# Interface edits in a minibinder designed against TesB-like acyl-CoA thioesterase 5

The starting design was a 64-residue minibinder, two helices joined by a loop, that lay mainly across surface loops of TesB-like acyl-CoA thioesterase 5 from Pseudomonadota. All structures were computed, and every binding effect was a prediction drawn from them rather than a measurement.

Target sequence: MTQSTVQPFYHRQGDRFVPTGRGVSPWDPNSQTGIALAGLAAHVLEGVPSLGPMHPARTTIDILGAVPMAPIDVSSRVIREGKRLQLAEIELVVDGVPRVRATAMRTRIEESPRLEHPLTRPFPTDIEKHTSPLGLWAEVCWCGDAPTKPGPGARWIRLNAQVAPEIPLSPYAMACIIADYGTATGRLLPREEWTMANTEITLHLTRFPRGDWLLIDSASESSGNGIGIVQSRLGDRDGMFGIAQQTLFLQRRKQD

Starting design: MTEDEKYELESLKEQLEFYKEKLEEVEEMMESGNPNADPDFLEWFAKHLRKMIKEVEKKIKKFE

In silico complex, binder last:
Amino acid sequence: MTQSTVQPFYHRQGDRFVPTGRGVSPWDPNSQTGIALAGLAAHVLEGVPSLGPMHPARTTIDILGAVPMAPIDVSSRVIREGKRLQLAEIELVVDGVPRVRATAMRTRIEESPRLEHPLTRPFPTDIEKHTSPLGLWAEVCWCGDAPTKPGPGARWIRLNAQVAPEIPLSPYAMACIIADYGTATGRLLPREEWTMANTEITLHLTRFPRGDWLLIDSASESSGNGIGIVQSRLGDRDGMFGIAQQTLFLQRRKQD
Amino acid sequence: MTEDEKYELESLKEQLEFYKEKLEEVEEMMESGNPNADPDFLEWFAKHLRKMIKEVEKKIKKFE
């Protein structure tokens, strides 16, 4: 088997980001993939200046609607500036319509006691023997056998993508992207009967991930009102580094 | 052909190549029987990729 060359989600054209064929949704050829949008949002957020070294402790990415396969204009602003706390906001805009809005609550970096956060699942010793494709831009290794039914689950994911030719995925972008996989990792309902549309991703990080294999360990909940939530734990080979949540619209599929 | 149309056609060709390549990988994985692979996901993904290939091929034909 010949491995594909990694290709970027976008090409830059001045200040705009033009989606490539790798940036297309696996669900809809007319829309950009949430994976690419999360990576781009993270990149744009990282570019917002701050008064000193800061860590993006909380990130929220709101998916305001389907994003057409068209060039993206980006904008950013500092909602609240400060030496201890900064709230930054960015928008991804297509043809004048905001399609993604993201915020980062960035906090001052200071020394504090280091605590241990052991993995919720082990890293497989023979991981390269047990990988499988995960969509268009990643490989996966499930913790245990791959699930055949809805329920909690955990898997290691290695991303094989870049934001743009000169913009590899930063650790922050990797965390934002991996958080999007919670919906399918801890799947709430049978995919044949229900759509489970992700409306937002919120994540909290105590640090950036290290390495290329990241763990997501997820479970979902619902109270029968068409709304689902996903809770995920995020890890790398050194331990757990964050948590993520997603809000789902639950909709029964119509028969063909 | 306008510059926007050239971009669209090239993007569609990239999508088509990528989908075909990924379909080949998925079909090889389905034959291997890897217990860490979700067989229902692989079947769905292969079907999905075939659908996407057809849709992209239709779009490319509009430029011919």

In the binder's first helix, Gln15, Phe18 and Tyr19 covered a patch formed by target Gly21, Arg22, Val24 and Leu136. In the second, Trp44, His48 and Met52 lay along target Pro26, Trp27 and Pro29. The connecting loop reached target Trp142 and Arg191.

## p.Ala37Glu

Ala37, in the binder's loop, only grazed target Ser132 and Ala146. The predicted interaction of the p.Ala37Glu variant gained greatly in strength over the starting design, and it became the parent, the base for further edits. Glu37 rested against target Leu134 and hydrogen-bonded to Trp142, while binder Phe45 also gained contact with Leu134. The longer, polar side chain apparently reached partners that alanine could not.

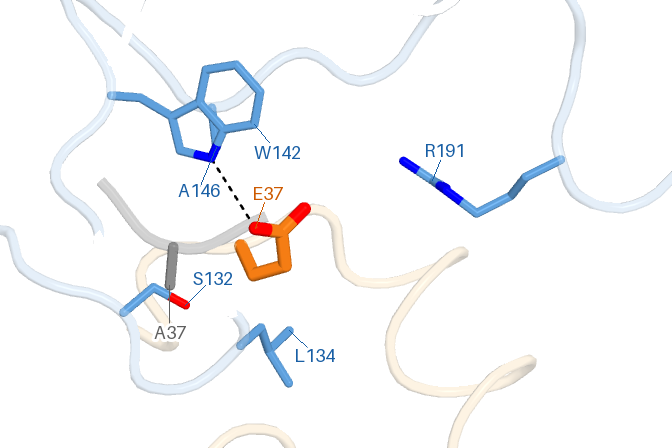
The p.Ala37Glu edit (old side chain gray, new orange) beside target Leu134, Trp142 and Arg191 (blue). Throughout, dashed lines are the polar contacts of just the one model drawn; the text counts only contacts that most of the models share.

## p.Phe41Gln/p.Leu42Tyr

In the second helix, Phe41 touched target Trp27, Leu134 and Arg191, and binder Leu42 also met Leu134. With p.Phe41Gln/p.Leu42Tyr, the design was modelled as a far looser binder than the parent, which was retained. No reliable bound arrangement emerged, so new contacts could not be assigned. Loss of hydrophobic packing was plausible, but neither edit was isolated.

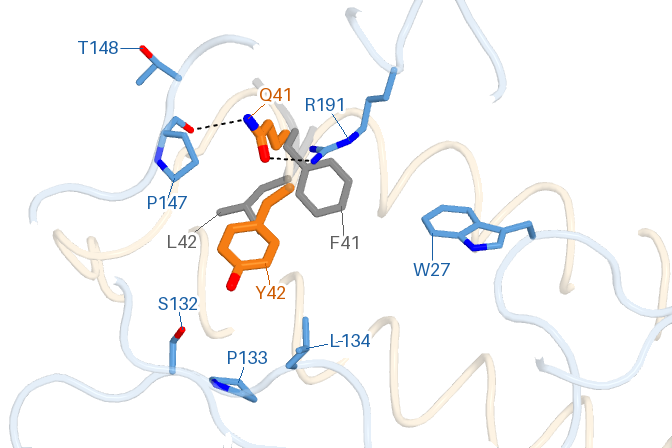
The p.Phe41Gln/p.Leu42Tyr edits with target Trp27, Leu134 and Arg191.

## p.Tyr7Gln/p.Asn36Thr/p.Met52Phe

First-helix Tyr7 hydrogen-bonded to target Gln13, loop residue Asn36 touched target Ser132, and second-helix Met52 covered target Pro26, Trp27 and Pro29. Given p.Tyr7Gln/p.Asn36Thr/p.Met52Phe, the binder was expected to bind worse, and the edits were dropped. Gln7 kept the hydrogen bond, but Thr36 made only glancing contact and Phe52 missed target Pro26. Binder Phe41, Leu42 and Phe45 all lost target Leu134, suggesting a shift of the second helix.

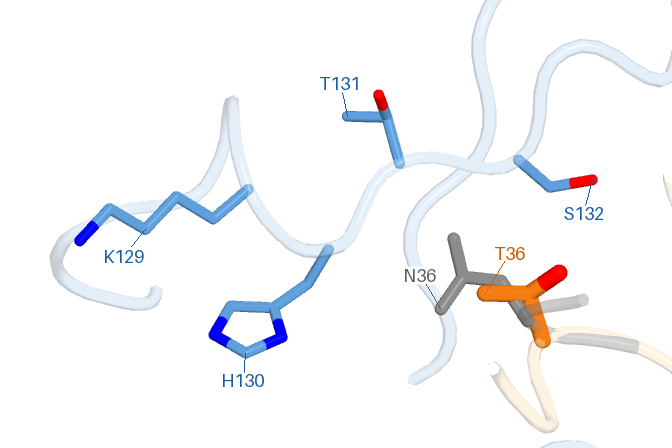
The p.Asn36Thr edit near target His130, Thr131 and Ser132.

## p.Phe45Met

Second-helix Phe45 sat against target Trp27, Leu134 and Leu136. The computed interaction of the p.Phe45Met variant lost strength against the parent, so the edit was discarded. Met45 no longer reached target Leu136, and binder Phe41 lost target Trp27. In this parent, the flat ring may have supported the surrounding packing better than a flexible chain.

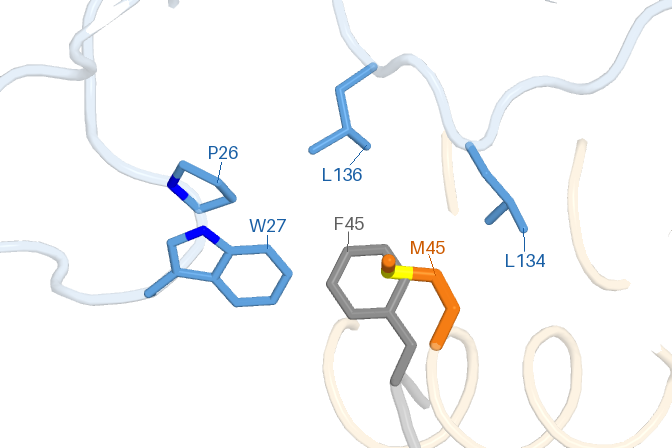
The p.Phe45Met edit among target Pro26, Trp27, Leu134 and Leu136.

## p.Lys22Leu/p.Asn36Thr

First-helix Lys22 leaned on target Leu136, and loop residue Asn36 on target Ser132. The p.Lys22Leu/p.Asn36Thr variant was predicted to be a tighter binder and became the parent. Leu22 met target Gly135, and Thr36 stayed on Ser132. Binder Phe18, Tyr19 and Glu21 gained contact with target Gly21, Pro26 and Leu136, respectively. Binder Glu37 left target Leu134 and Trp142, and in the new parent formed salt bridges with target Arg187 and Arg191. The gain may have reflected this broader resettling, attributable to neither edit alone.

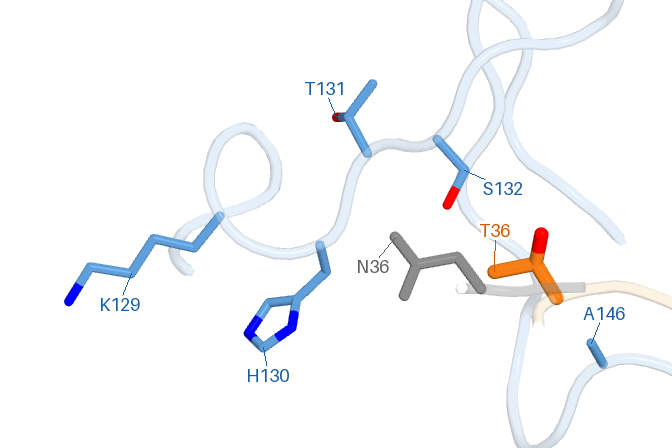
The p.Asn36Thr edit with target Thr131, Ser132 and Ala146.

## p.Glu37Val

Loop residue Glu37 now paired with target Arg187 and Arg191. Given p.Glu37Val, the binder was expected to bind far worse, and glutamate stayed. Val37 merely brushed target Ser132 and Ala146, as alanine had. A short, uncharged side chain cannot form salt bridges, which probably explained the loss.

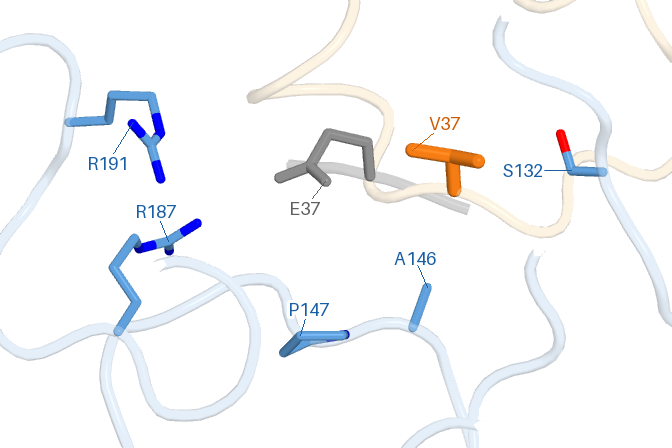
The p.Glu37Val edit with target Ser132, Ala146, Arg187 and Arg191.

## p.His48Glu

Second-helix His48 lay against target Trp27 and hydrogen-bonded to its backbone. The modelled interaction of the p.His48Glu variant kept roughly the parent's strength, and the edit was not adopted. Glu48 made no lasting contact, implying that the histidine's contacts contributed little overall.

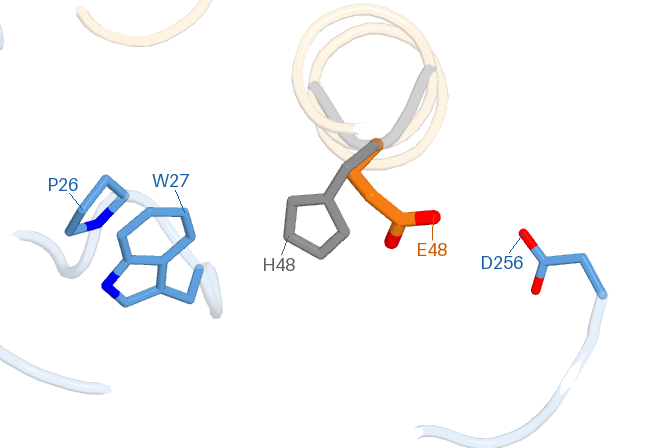
The p.His48Glu edit beside target Pro26 and Trp27.

## p.Tyr19Asp

First-helix Tyr19 nestled against target Val24, Pro26 and Pro29 and hydrogen-bonded to the Ser25 backbone. The p.Tyr19Asp variant was computed to be a far looser binder and was set aside. Asp19 had no stable partner. It was probably too short, and too costly to strip of water, to replace an aromatic ring on this nonpolar patch.

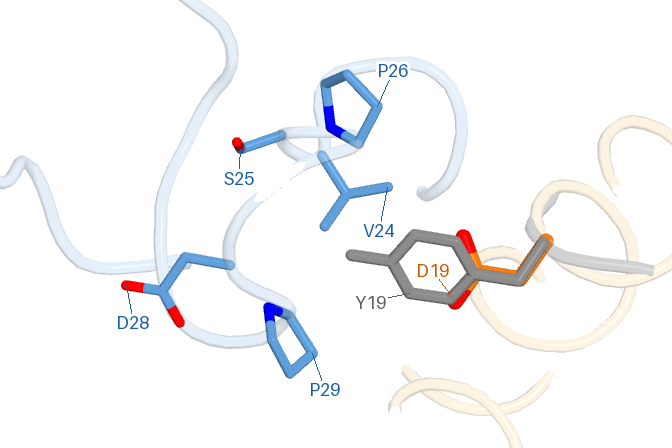
The p.Tyr19Asp edit with target Val24, Ser25, Pro26 and Pro29.

## p.Gln15Lys/p.Tyr19Ile

Binder Gln15 touched target Val24 and Met69, a helical turn from where Tyr19 met target Val24, Ser25, Pro26 and Pro29. With p.Gln15Lys/p.Tyr19Ile, binding was predicted to worsen, and the parent stood. Lys15 kept target Val24 and traded Met69 for a hydrogen bond to the Pro29 backbone, while Ile19 held no consistent contact. Hydrophobicity alone seemed insufficient at position 19, although the lysine's effect could not be separated.

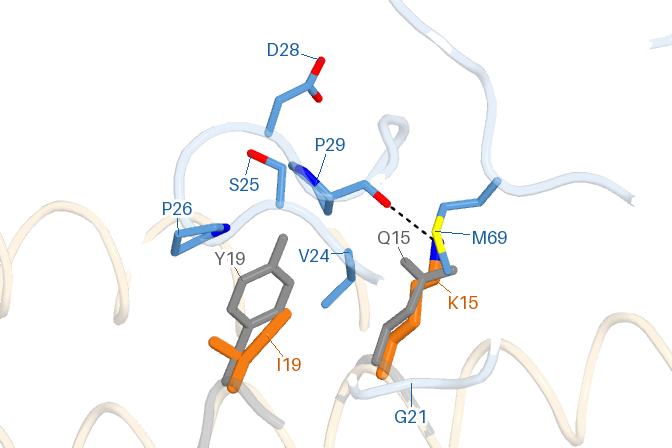
The p.Gln15Lys/p.Tyr19Ile edits with target Val24, Pro29 and Met69.

## p.Glu25Ile/p.Asp38Ser

First-helix Glu25 touched target Pro133 and hydrogen-bonded to the Gly135 backbone. Loop residue Asp38 met target Thr148, near the like-charged target Glu192. The predicted interaction of the p.Glu25Ile/p.Asp38Ser variant stayed about as strong as that of the parent, which was kept. Ile25 lay on target Pro133 and Leu136, and Ser38 remained on Thr148. Nonpolar contact may have offset the lost hydrogen bond.

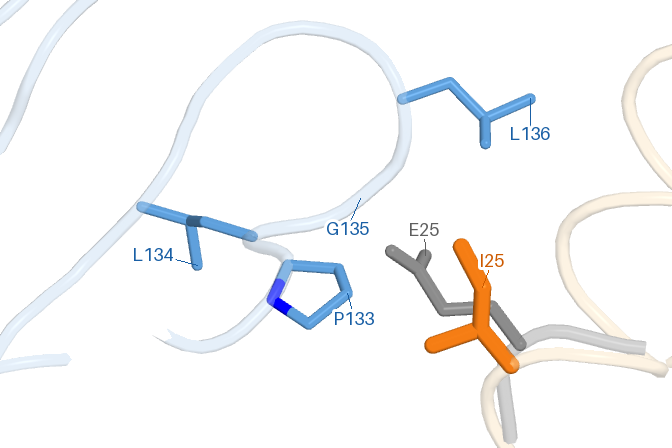
The p.Glu25Ile edit alongside target Pro133, Gly135 and Leu136.

## p.Leu22Lys/p.Pro35Val/p.Glu37Ala

Binder Leu22 touched target Gly135; in the loop, Pro35 had no regular partner and Glu37 bridged target Arg187 and Arg191. The p.Leu22Lys/p.Pro35Val/p.Glu37Ala variant was modelled as a far looser binder and was rejected. Lys22 only skimmed the target, and neither Val35 nor Ala37 engaged it steadily. Losing the salt bridges was a likely cause, consistent with p.Glu37Val, though the other edits may have contributed.

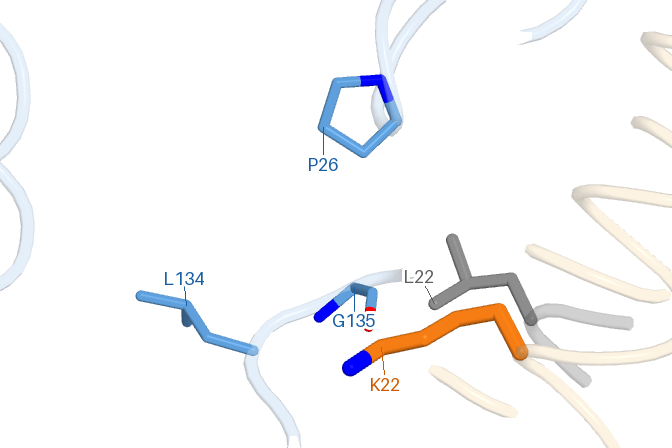
The p.Leu22Lys edit near target Pro26, Leu134 and Gly135.

## p.Tyr7Gln/p.Ser11Met/p.Gln15Met

Along the first helix, Tyr7 touched target Val18, Ser11 scarcely reached target Pro19 and Met69, and Gln15 met target Val24 and Met69. Given p.Tyr7Gln/p.Ser11Met/p.Gln15Met, the binder was expected to bind better, and this variant became the parent. Gln7 retained Val18, Met11 settled on target Met69, and Met15 spanned target Gly21, Val24, Pro29 and Met69. The flexible, nonpolar methionines plausibly filled this surface more completely, but none of the edits was tested alone.

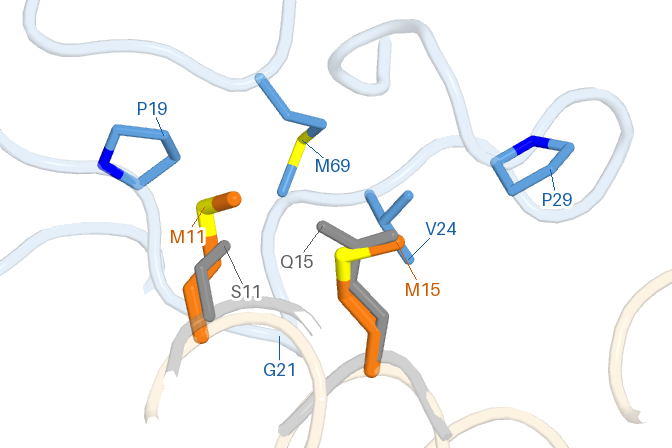
The p.Ser11Met/p.Gln15Met edits with target Gly21, Val24, Pro29 and Met69.

## p.Met29Leu/p.Glu37Asp

First-helix Met29 rested on target Pro133, and binder Glu37 paired with target Arg187 and Arg191. The computed interaction of the p.Met29Leu/p.Glu37Asp variant roughly matched that of the parent, which remained in place. Leu29 and Asp37 preserved these contacts, suggesting that charge mattered more than exact length at position 37.

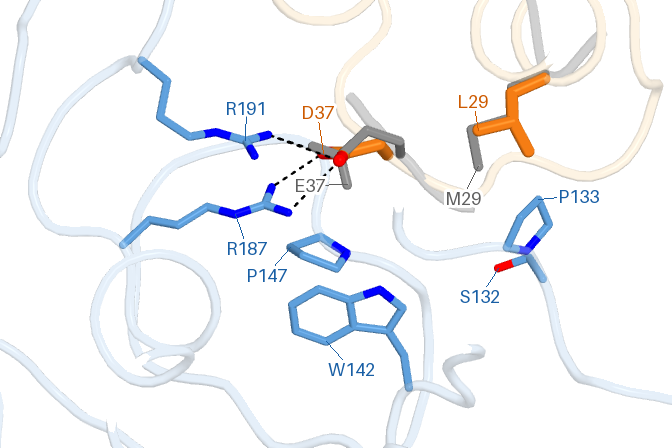
The p.Met29Leu/p.Glu37Asp edits with target Pro133, Arg187 and Arg191.

## p.Glu25Ile

Binder Glu25 still touched target Pro133 and bonded to the Gly135 backbone. With p.Glu25Ile alone, the design was predicted to bind about as tightly as the parent and was not carried forward. Ile25 again covered target Pro133 and Leu136, so polar and nonpolar contacts appeared interchangeable here.

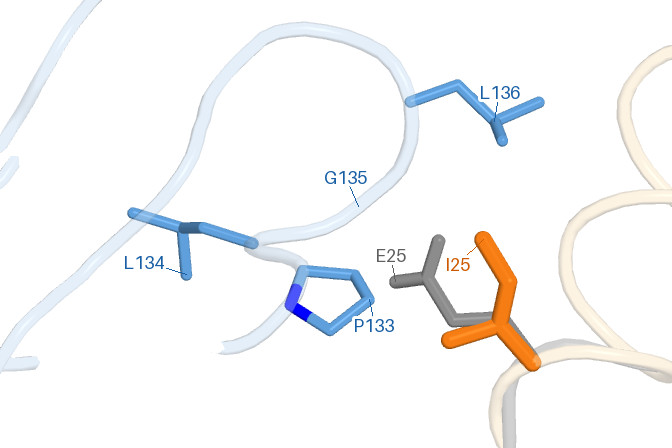
The p.Glu25Ile edit beside target Pro133, Leu134, Gly135 and Leu136.

## p.Asp38Ser

Binder Asp38 still lay on target Thr148, close to Glu192. Given p.Asp38Ser alone, the binder was expected to bind much as before, and the parent was unchanged. Ser38 kept the Thr148 contact without the negative charge, so any repulsion from Glu192 had probably been weak.

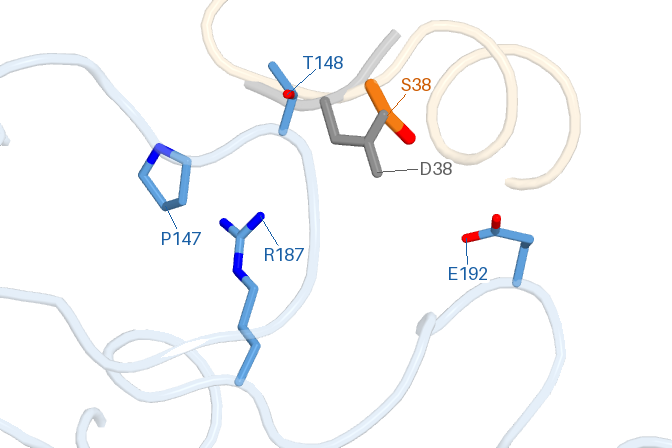
The p.Asp38Ser edit near target Thr148 and Glu192.

## p.Glu21Asp/p.Phe45Met

First-helix Glu21 formed a salt bridge with target Arg22 and touched Leu136, while binder Phe45 now rested on target Pro26 and Trp27. The modelled interaction of the p.Glu21Asp/p.Phe45Met variant held about the parent's strength, and neither edit was kept. Asp21 lost the salt bridge, whereas Met45 preserved both contacts. Methionine may have been tolerated this time because position 45 no longer had a contact with target Leu136 to lose, although the paired edit left this uncertain.

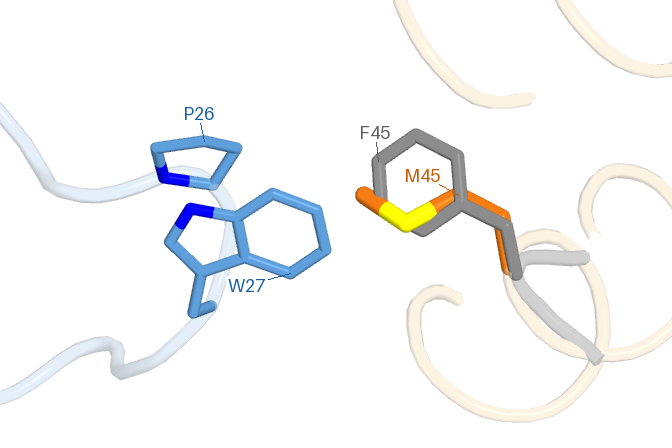
The p.Phe45Met edit against target Pro26 and Trp27.

## p.Tyr7Gln/p.Ser11Met/p.Gln15Met/p.Lys22Leu/p.Asn36Thr/p.Ala37Glu

The best design carried these six edits. Its interface was modelled with confidence, and it was predicted to bind far better than the starting design.

Final design: MTEDEKQELEMLKEMLEFYKELLEEVEEMMESGNPTEDPDFLEWFAKHLRKMIKEVEKKIKKFE

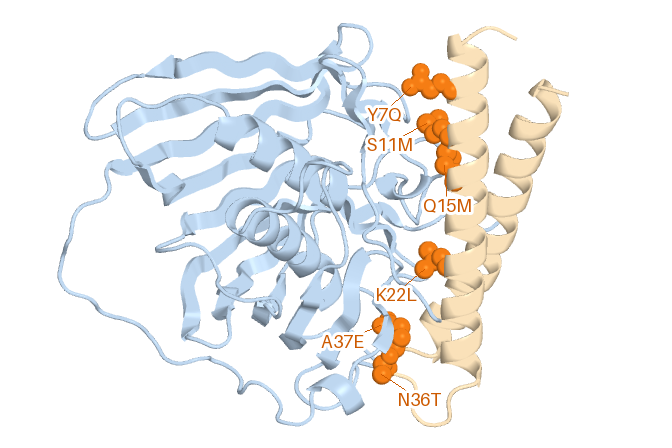
The final complex, with the target pale blue, the binder pale orange and side chains that differ from the start as orange spheres.

The predictions favored an acidic residue at binder position 37, facing target Arg187 and Arg191, and tyrosine at 19, against target Val24, Pro26 and Pro29. On the evidence of grouped edits, they also favored methionines at 11 and 15 near target Met69, leucine at 22 with threonine at 36, and retention of Phe41 and Leu42. Binder Phe18 covered target Arg22 and Leu136, while Phe41, Trp44, Phe45 and Met52 gave target Trp27 a large nonpolar surround. Binder positions 21, 25, 29, 38 and 48 tolerated the replacements tried.

The predictions disfavored small nonpolar residues at 37, aspartate at 19 (and probably isoleucine), and the more polar pair at 41 and 42. Phenylalanine remained the safer choice at 45.